User: The target is the bacterial phosphocarrier protein HPr: MAERSVQIVNKHGLHARPAAEVVKAASRFKADITICRDDLEVNGKSIMGVMMLAAEFGATITLRATGPDADDALEALTTLVASRFGEA
The starting nanobody is: EVQLLESGGGEVQPGGSLRLSCAASGFTISDYPMSWYRQAPGKQREWVSTIFRGGYTFYAESVKGRFTISRDNAKNTLYLQMSSLRAEDTAVYYCAKNVFRDDRIRNITIVIFYWGQGTLVTVKP

A model of the two together, with the target as the first chain:
Amino acid sequence: MAERSVQIVNKHGLHARPAAEVVKAASRFKADITICRDDLEVNGKSIMGVMMLAAEFGATITLRATGPDADDALEALTTLVASRFGEA
Amino acid sequence: EVQLLESGGGEVQPGGSLRLSCAASGFTISDYPMSWYRQAPGKQREWVSTIFRGGYTFYAESVKGRFTISRDNAKNTLYLQMSSLRAEDTAVYYCAKNVFRDDRIRNITIVIFYWGQGTLVTVKP
């Protein structure tokens, strides 16, 4: 299992459109992906799950991946967050 | 020393094509995620595309289907093949090396970008 914690840096946080981008990126990988905020753990391949995090600007989320491509998955998701999901 | 040198920019008519190149030195491009970004006049730099170490690729929605990112590991060079170009694609295009760093104080991972000088793409009316 591989794990990285990242900070949300886009102004509006992890709302519906960024959540869809997370799910799309995560779904390209075979790894099981879990995203955590505080005590809440959600399936990173479920749009409803990702939206339930309600991660706002400045929030820290933890990305966990298990599987043959887990490291690639974490790289992709970390980069997506760093790119602000293509928003401000 | 890390160096990224973009080339291949120029003027092109709408619907035309260009291939951008980014020659890398000081590191092996296949060991890092590599990205293209662009900056139009008066706008913030925006992400265009990334190729990851495993070879899979991601694209901004605005360029999906028109742009293709690739690399040639033997030449240590990153490419962006652009087709069906539009006026809104006019920008300075930047190659970027993505380096992941741990911030042990905040206990998070951040991405540090190493940028090239950029190459101008102009799509004329």
């Amino acid at each position: 299992m591989a794990e990285r914690s990242v900070q949300i840096v886009n102004k509006h946080g992890l709302h519906a459109r960024p959540a869809a981008e997370v799910v799309k990126a995560a779904s390209r990988f075979k790894a099981d992906i879990t995203i955590c905020r505080d005590d809440l753990e959600v399936n990173g391949k479920s749009i409803m799950g990702v939206m339930m995090l309600a991660a706002e600007f400045g929030a820290t989320i933890t990305l966990r991946a298990t599987g043959p491509d887990a490291d690639d998955a974490l790289e992709a998701l970390t980069t997506l967050v760093a790119s602000r999901f293509g928003e401000a | 020393e890390v160096q990224l040198l973009e080339s291949g920019g120029g003027e092109v008519q709408p619907g035309g094509s260009l291939r951008l190149s980014c020659a890398a030195s000081g590191f092996t491009i296949s060991d890092y995620p590599m990205s293209w970004y662009r900056q139009a006049p008066g706008k913030q730099r925006e992400w265009v595309s990334t190729i990851f170490r495993g070879g899979y690729t991601f694209y901004a929605e605005s360029v999906k289907g028109r742009f293709t990112i690739s690399r040639d590991n033997a030449k240590n060079t990153l490419y962006l093949q652009m087709s069906s170009l539009r006026a809104e694609d006019t920008a300075v295009y930047y190659c970027a090396k993505n380096v992941f760093r741990d911030d042990r104080i905040r206990n998070i991972t951040i991405v540090i970008f190493y940028w090239g000088q950029g190459t101008l793409v102009t799509v004329k009316p």

Expert: All structures and binding outcomes here are predictions, with no affinity measurements behind them.

User: Numbering sequentially along each chain, what do R53Y and Y56N do in the binder's CDR2?

Expert: The starting design has no reliable placement on HPr, so Arg53 and Tyr56 have no assignable partners. The pair is predicted to diminish binding. This variant cannot be placed either, leaving the result unexplained, and the start remains the baseline.

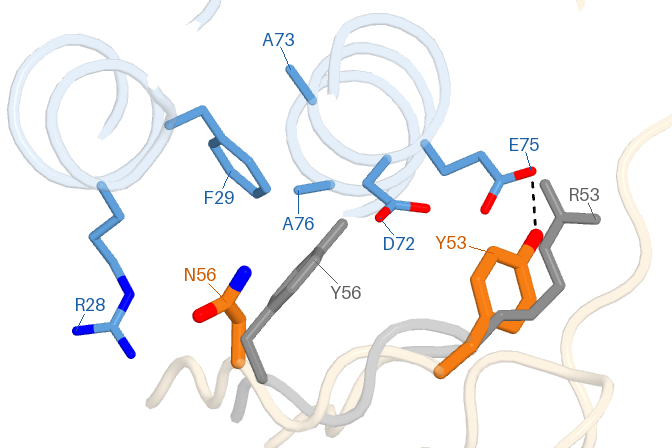
R53Y and Y56N, with old side chains gray, new ones orange, and target residues including Phe29 and Glu75 blue. Each close-up shows one of several predicted models, with close polar atoms joined by dashes; a bond that most other predictions lack is treated as absent in the text.

User: What about F113Y in CDR3?

Expert: Phe113 likewise has no assignable contacts. The swap is predicted to boost binding and becomes the baseline. The nanobody now has a defined position, with Tyr113 grazing the target's helical Ala82 and Ser83. A hydroxyl may suit this partly polar spot, though such light contact hardly explains the gain.

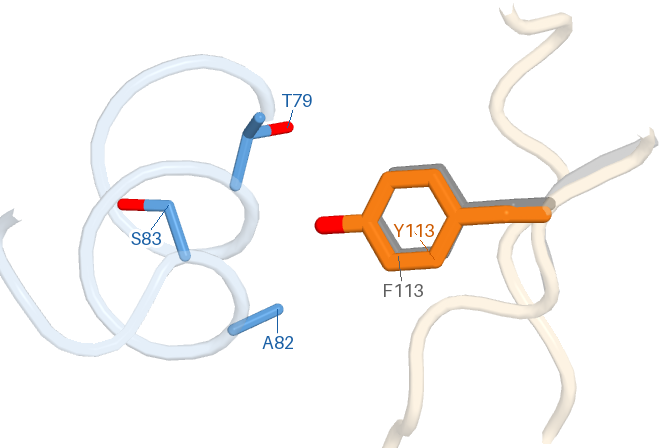
F113Y beside target Thr79, Ala82 and Ser83.

User: And F58Q with T109D?

Expert: Phe58 in CDR2 rests against target Ala25, Arg28 and Ala76. Thr109 in CDR3 touches target Arg4 and forms a backbone-to-backbone hydrogen bond with Ser5. Predicted binding diminishes sharply, and no dependable complex emerges. Lost hydrophobic contact or aspartate's poor fit to strand pairing could be responsible.

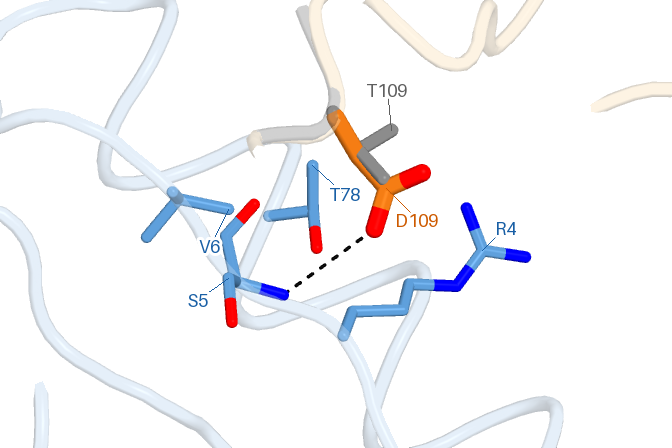
T109D near target Arg4, Ser5 and Val6.

User: How do F100W and I108T fare?

Expert: In CDR3, Phe100 meets target Arg4, Glu75 and Thr78, while Ile108 lies on the target's strand residues Ser5, Val6, Gln7 and Thr60. Together the swaps are predicted to diminish binding greatly. The placement becomes uncertain, perhaps because tryptophan crowds its site or threonine covers too little of the strands.

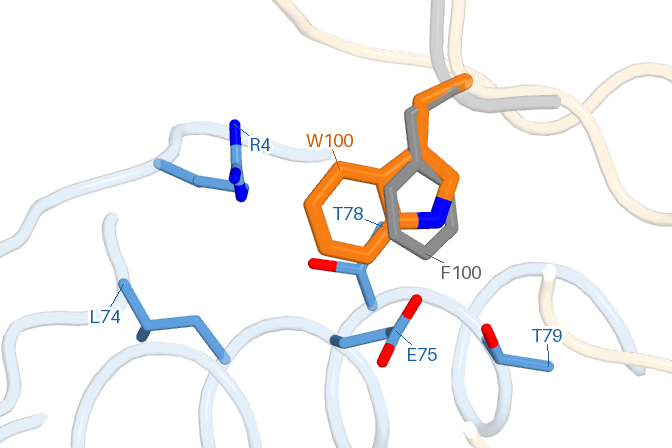
F100W among target Arg4, Glu75 and Thr78.

User: What does I108L do?

Expert: It replaces the isoleucine on target Ser5, Val6, Gln7 and Thr60. Predicted binding is essentially unchanged, so the baseline keeps Ile108. Leucine touches the same residues, suggesting that either branched hydrocarbon fits.

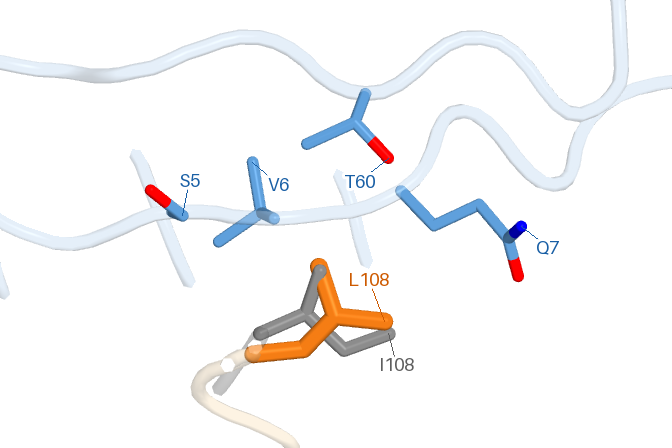
I108L against target Ser5, Val6, Gln7 and Thr60.

User: And R53F?

Expert: The binder's Arg53 forms a salt bridge with Glu75 on a target helix. Replacing it is predicted to diminish binding severely. No clear bound arrangement remains, plausibly because phenylalanine offers the carboxylate neither positive charge nor hydrogen-bond donors.

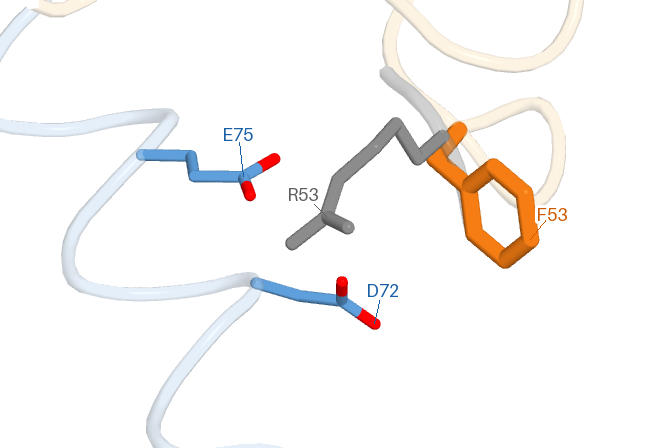
R53F near target Asp72 and Glu75.

User: What happens with I108K?

Expert: Ile108 covers the target's strand patch around Val6. Lysine there is predicted to diminish binding steeply, leaving no trustworthy contacts. Its charge is probably costly to shield from water where isoleucine and leucine sit comfortably.

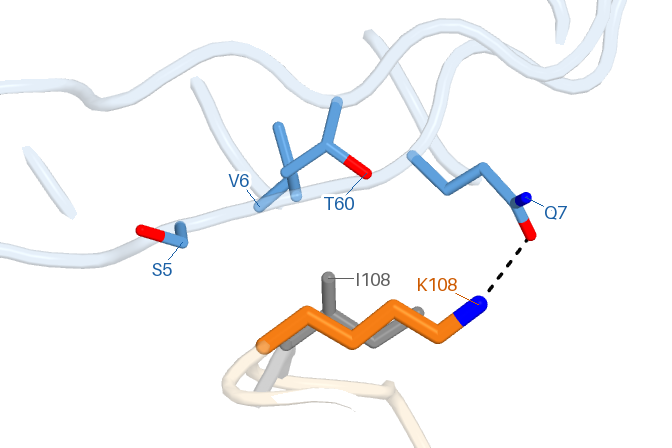
I108K beside target Ser5, Val6, Gln7 and Thr60.

User: How about N98Y plus F100Y?

Expert: Asn98 in CDR3 brushes target Thr79, and Phe100 leans on target Arg4, Glu75 and Thr78. The variant is predicted to diminish binding heavily and has no settled orientation. Extra bulk at 98 or the added hydroxyl at 100 may crowd the helix.

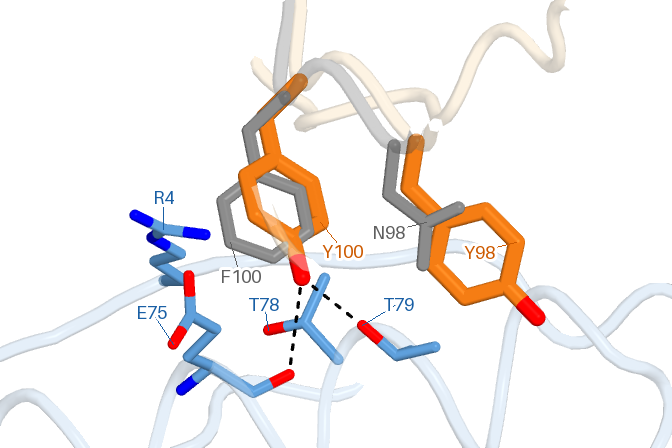
N98Y and F100Y with target Arg4, Glu75, Thr78 and Thr79.

User: And Y56F with Y113T?

Expert: Tyr56 contacts target Phe29 and Asp72, while Tyr113 skims target Ala82 and Ser83. Modelled binding diminishes greatly, and the complex is no longer well defined. Both swaps remove a phenolic hydroxyl, and threonine also lacks the ring's reach, so either could matter.

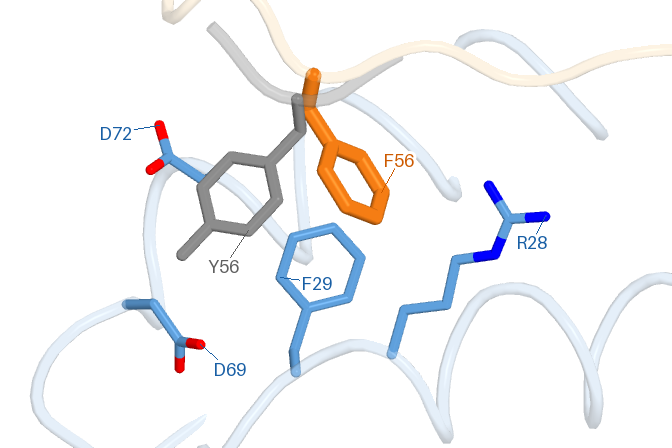
Y56F near target Arg28, Phe29 and Asp72.

User: What about F58W and V111M?

Expert: Phe58 sits against target Ala25, Arg28 and Ala76, and Val111 in CDR3 against target Ala82. This combination is predicted to diminish binding. Its contacts are uncertain, but both replacements are larger and may fit poorly against the helices.

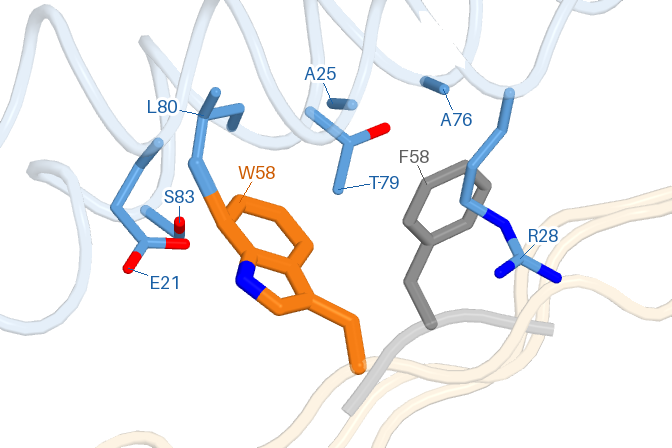
F58W among target Ala25, Arg28, Ala76 and Thr79.

User: What does F100R do?

Expert: Phe100 touches target Arg4 as well as Glu75 and Thr78. Arginine is predicted to diminish binding strongly, with no credible placement. Repulsion from the target's Arg4 may outweigh any attraction to its Glu75.

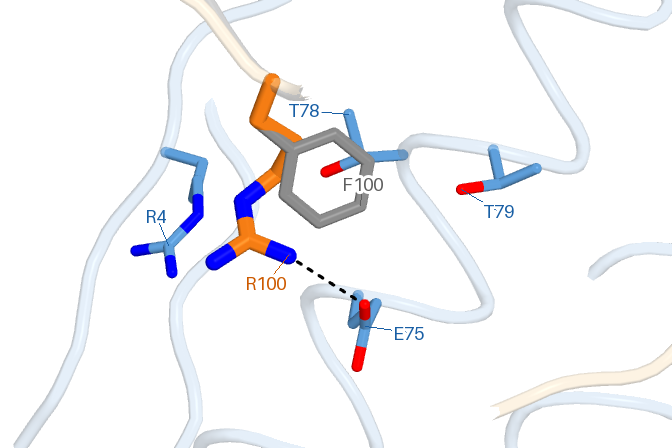
F100R beside target Arg4, Glu75 and Thr78.

User: And T50I together with R53K?

Expert: Thr50 in CDR2 lightly contacts target Thr79, and Arg53 pairs with target Glu75. Predicted binding diminishes sharply, and the interface cannot be located reliably. Lysine keeps the charge but may lack arginine's reach and hydrogen-bonding geometry, although Ile50 could equally be at fault.

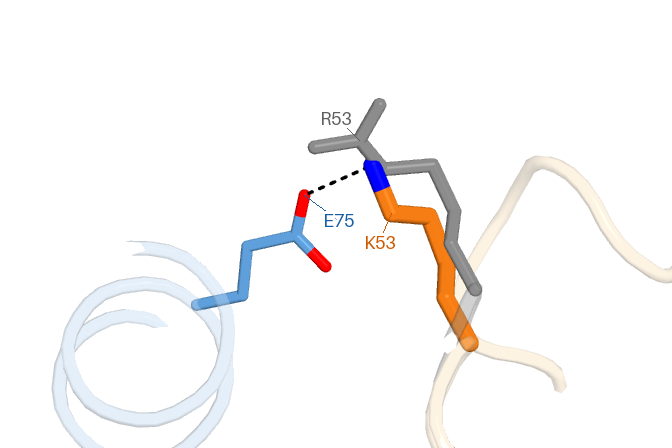
R53K near target Glu75.

User: How does F52L fare?

Expert: Phe52 in CDR2 lies on the target helix at Glu75, Ala76 and Thr79. The swap is predicted to boost binding greatly, and it joins F113Y in the baseline. Leu52 keeps the same partners, so the contacts alone do not explain the gain. A smaller, more flexible side chain may nestle better against the helix.

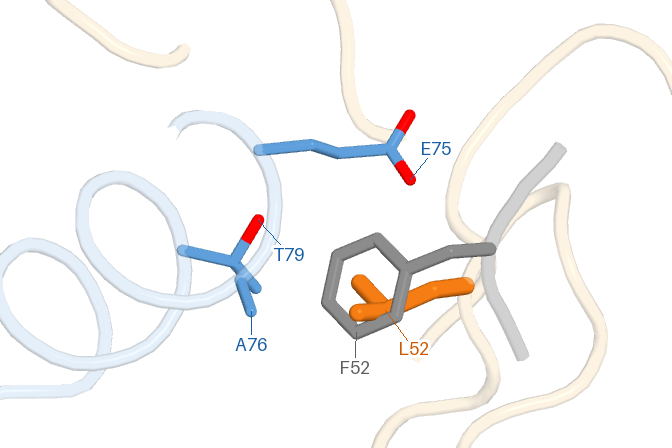
F52L against target Glu75, Ala76 and Thr79.

User: What about L52K?

Expert: Leu52 occupies that patch of target Glu75, Ala76 and Thr79. Lysine is predicted to diminish binding severely, and no convincing complex results. Despite the nearby glutamate, the site probably needs a nonpolar group more than a charge.

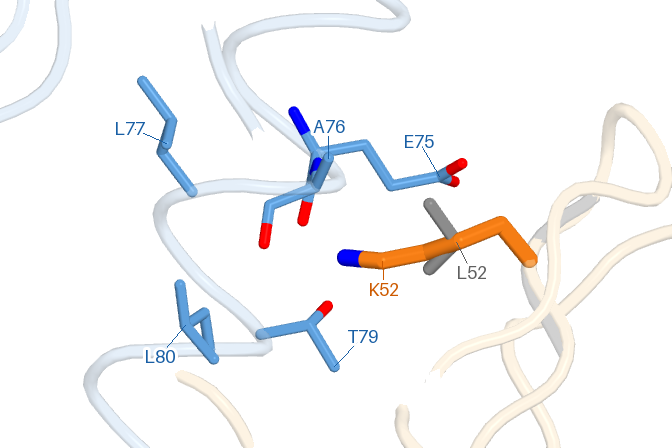
L52K laid onto the earlier design's pose, near target Glu75, Ala76 and Thr79.

User: And T109S with Y113P?

Expert: Thr109 touches target Arg4 and bonds to the backbone of Ser5, while Tyr113 just reaches target Ala82 and Ser83. The pair is predicted to diminish binding greatly. Ser109 keeps the backbone bond but loses the Arg4 contact, and Pro113 makes no consistent contact. The missing methyl group may matter, or proline may distort CDR3.

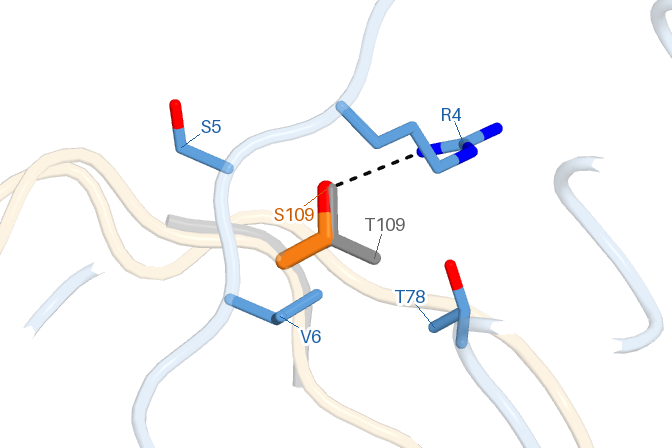
T109S beside target Arg4, Ser5 and Val6.

User: What do F58L and F100E do?

Expert: In this baseline, Phe58 touches target Ala25 and Ala76, and Phe100 touches target Arg4, Glu75 and Thr78. The variant is predicted to boost binding, so both swaps are kept. Leu58 now meets target Thr79, Glu100 lies against target Arg4 and forms a salt bridge with it, and the binder's framework Trp47 gains contact with target Leu80. Charge pairing and repacking may both help, but neither swap can be credited alone.

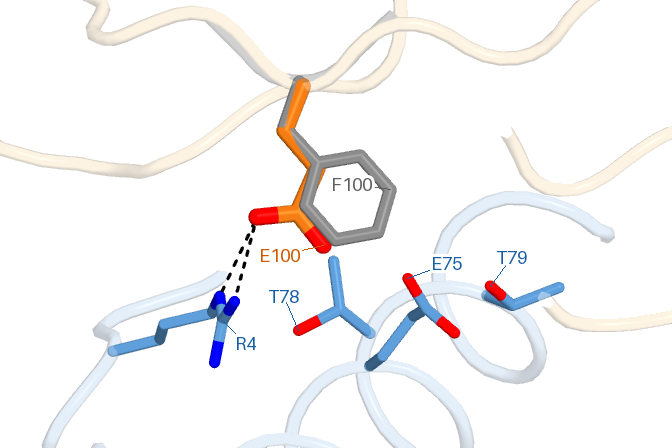
F100E with target Arg4, Glu75 and Thr78.

User: How about R53I and I108Y?

Expert: Arg53 now holds target Glu75 through close contact, a salt bridge and a backbone hydrogen bond, while Ile108 rests on target Ser5 and Val6. These swaps are predicted to diminish binding sharply, so the baseline stands. The placement becomes unreliable, possibly through the lost charge pair or tyrosine's bulk on the strand.

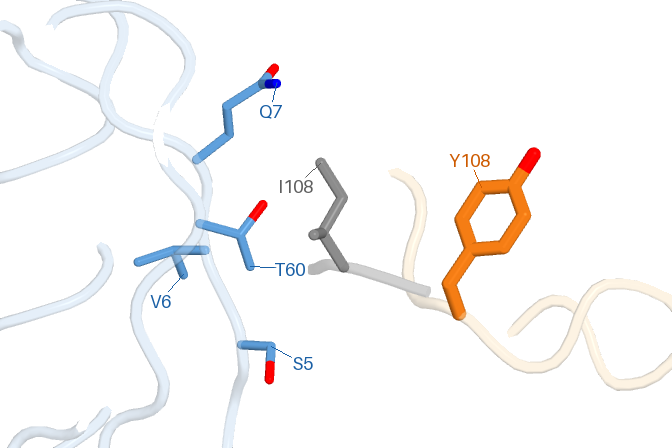
I108Y laid onto the earlier design's pose, near target Ser5, Val6, Gln7 and Thr60.

User: Which design comes out best overall?

Expert: The one carrying F52L, F58L, F100E and F113Y, with a confidently modelled interface and far better predicted binding than the start: EVQLLESGGGEVQPGGSLRLSCAASGFTISDYPMSWYRQAPGKQREWVSTILRGGYTLYAESVKGRFTISRDNAKNTLYLQMSSLRAEDTAVYYCAKNVERDDRIRNITIVIYYWGQGTLVTVKP

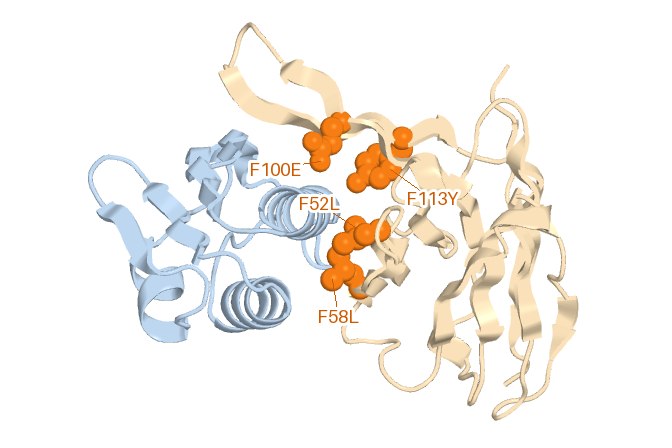
The final complex, with the target pale blue, the binder pale orange and side chains that differ from the start as orange spheres.

User: What does this target want from a binder?

Expert: The predictions favor compact nonpolar contact with the target helix around Ala76 and Thr79, most clearly from binder Leu52, with Thr50, Leu58, Trp47 and Val111 also lining that helix. They favor complementary charges too: binder Arg53 against target Glu75 and, on evidence from a double swap, binder Glu100 against target Arg4.

Along the target strand at Ser5 and Val6, they favor isoleucine or leucine at binder position 108, beside the backbone hydrogen bond from Thr109. Tyrosine is preferred to phenylalanine at binder position 113, despite its light contact.

Single swaps argue against lysine at binder positions 52 and 108, phenylalanine at 53 and arginine at 100. Paired swaps suggest, less firmly, avoiding larger aromatics at 58 and 100 and preserving Tyr56 and Thr109.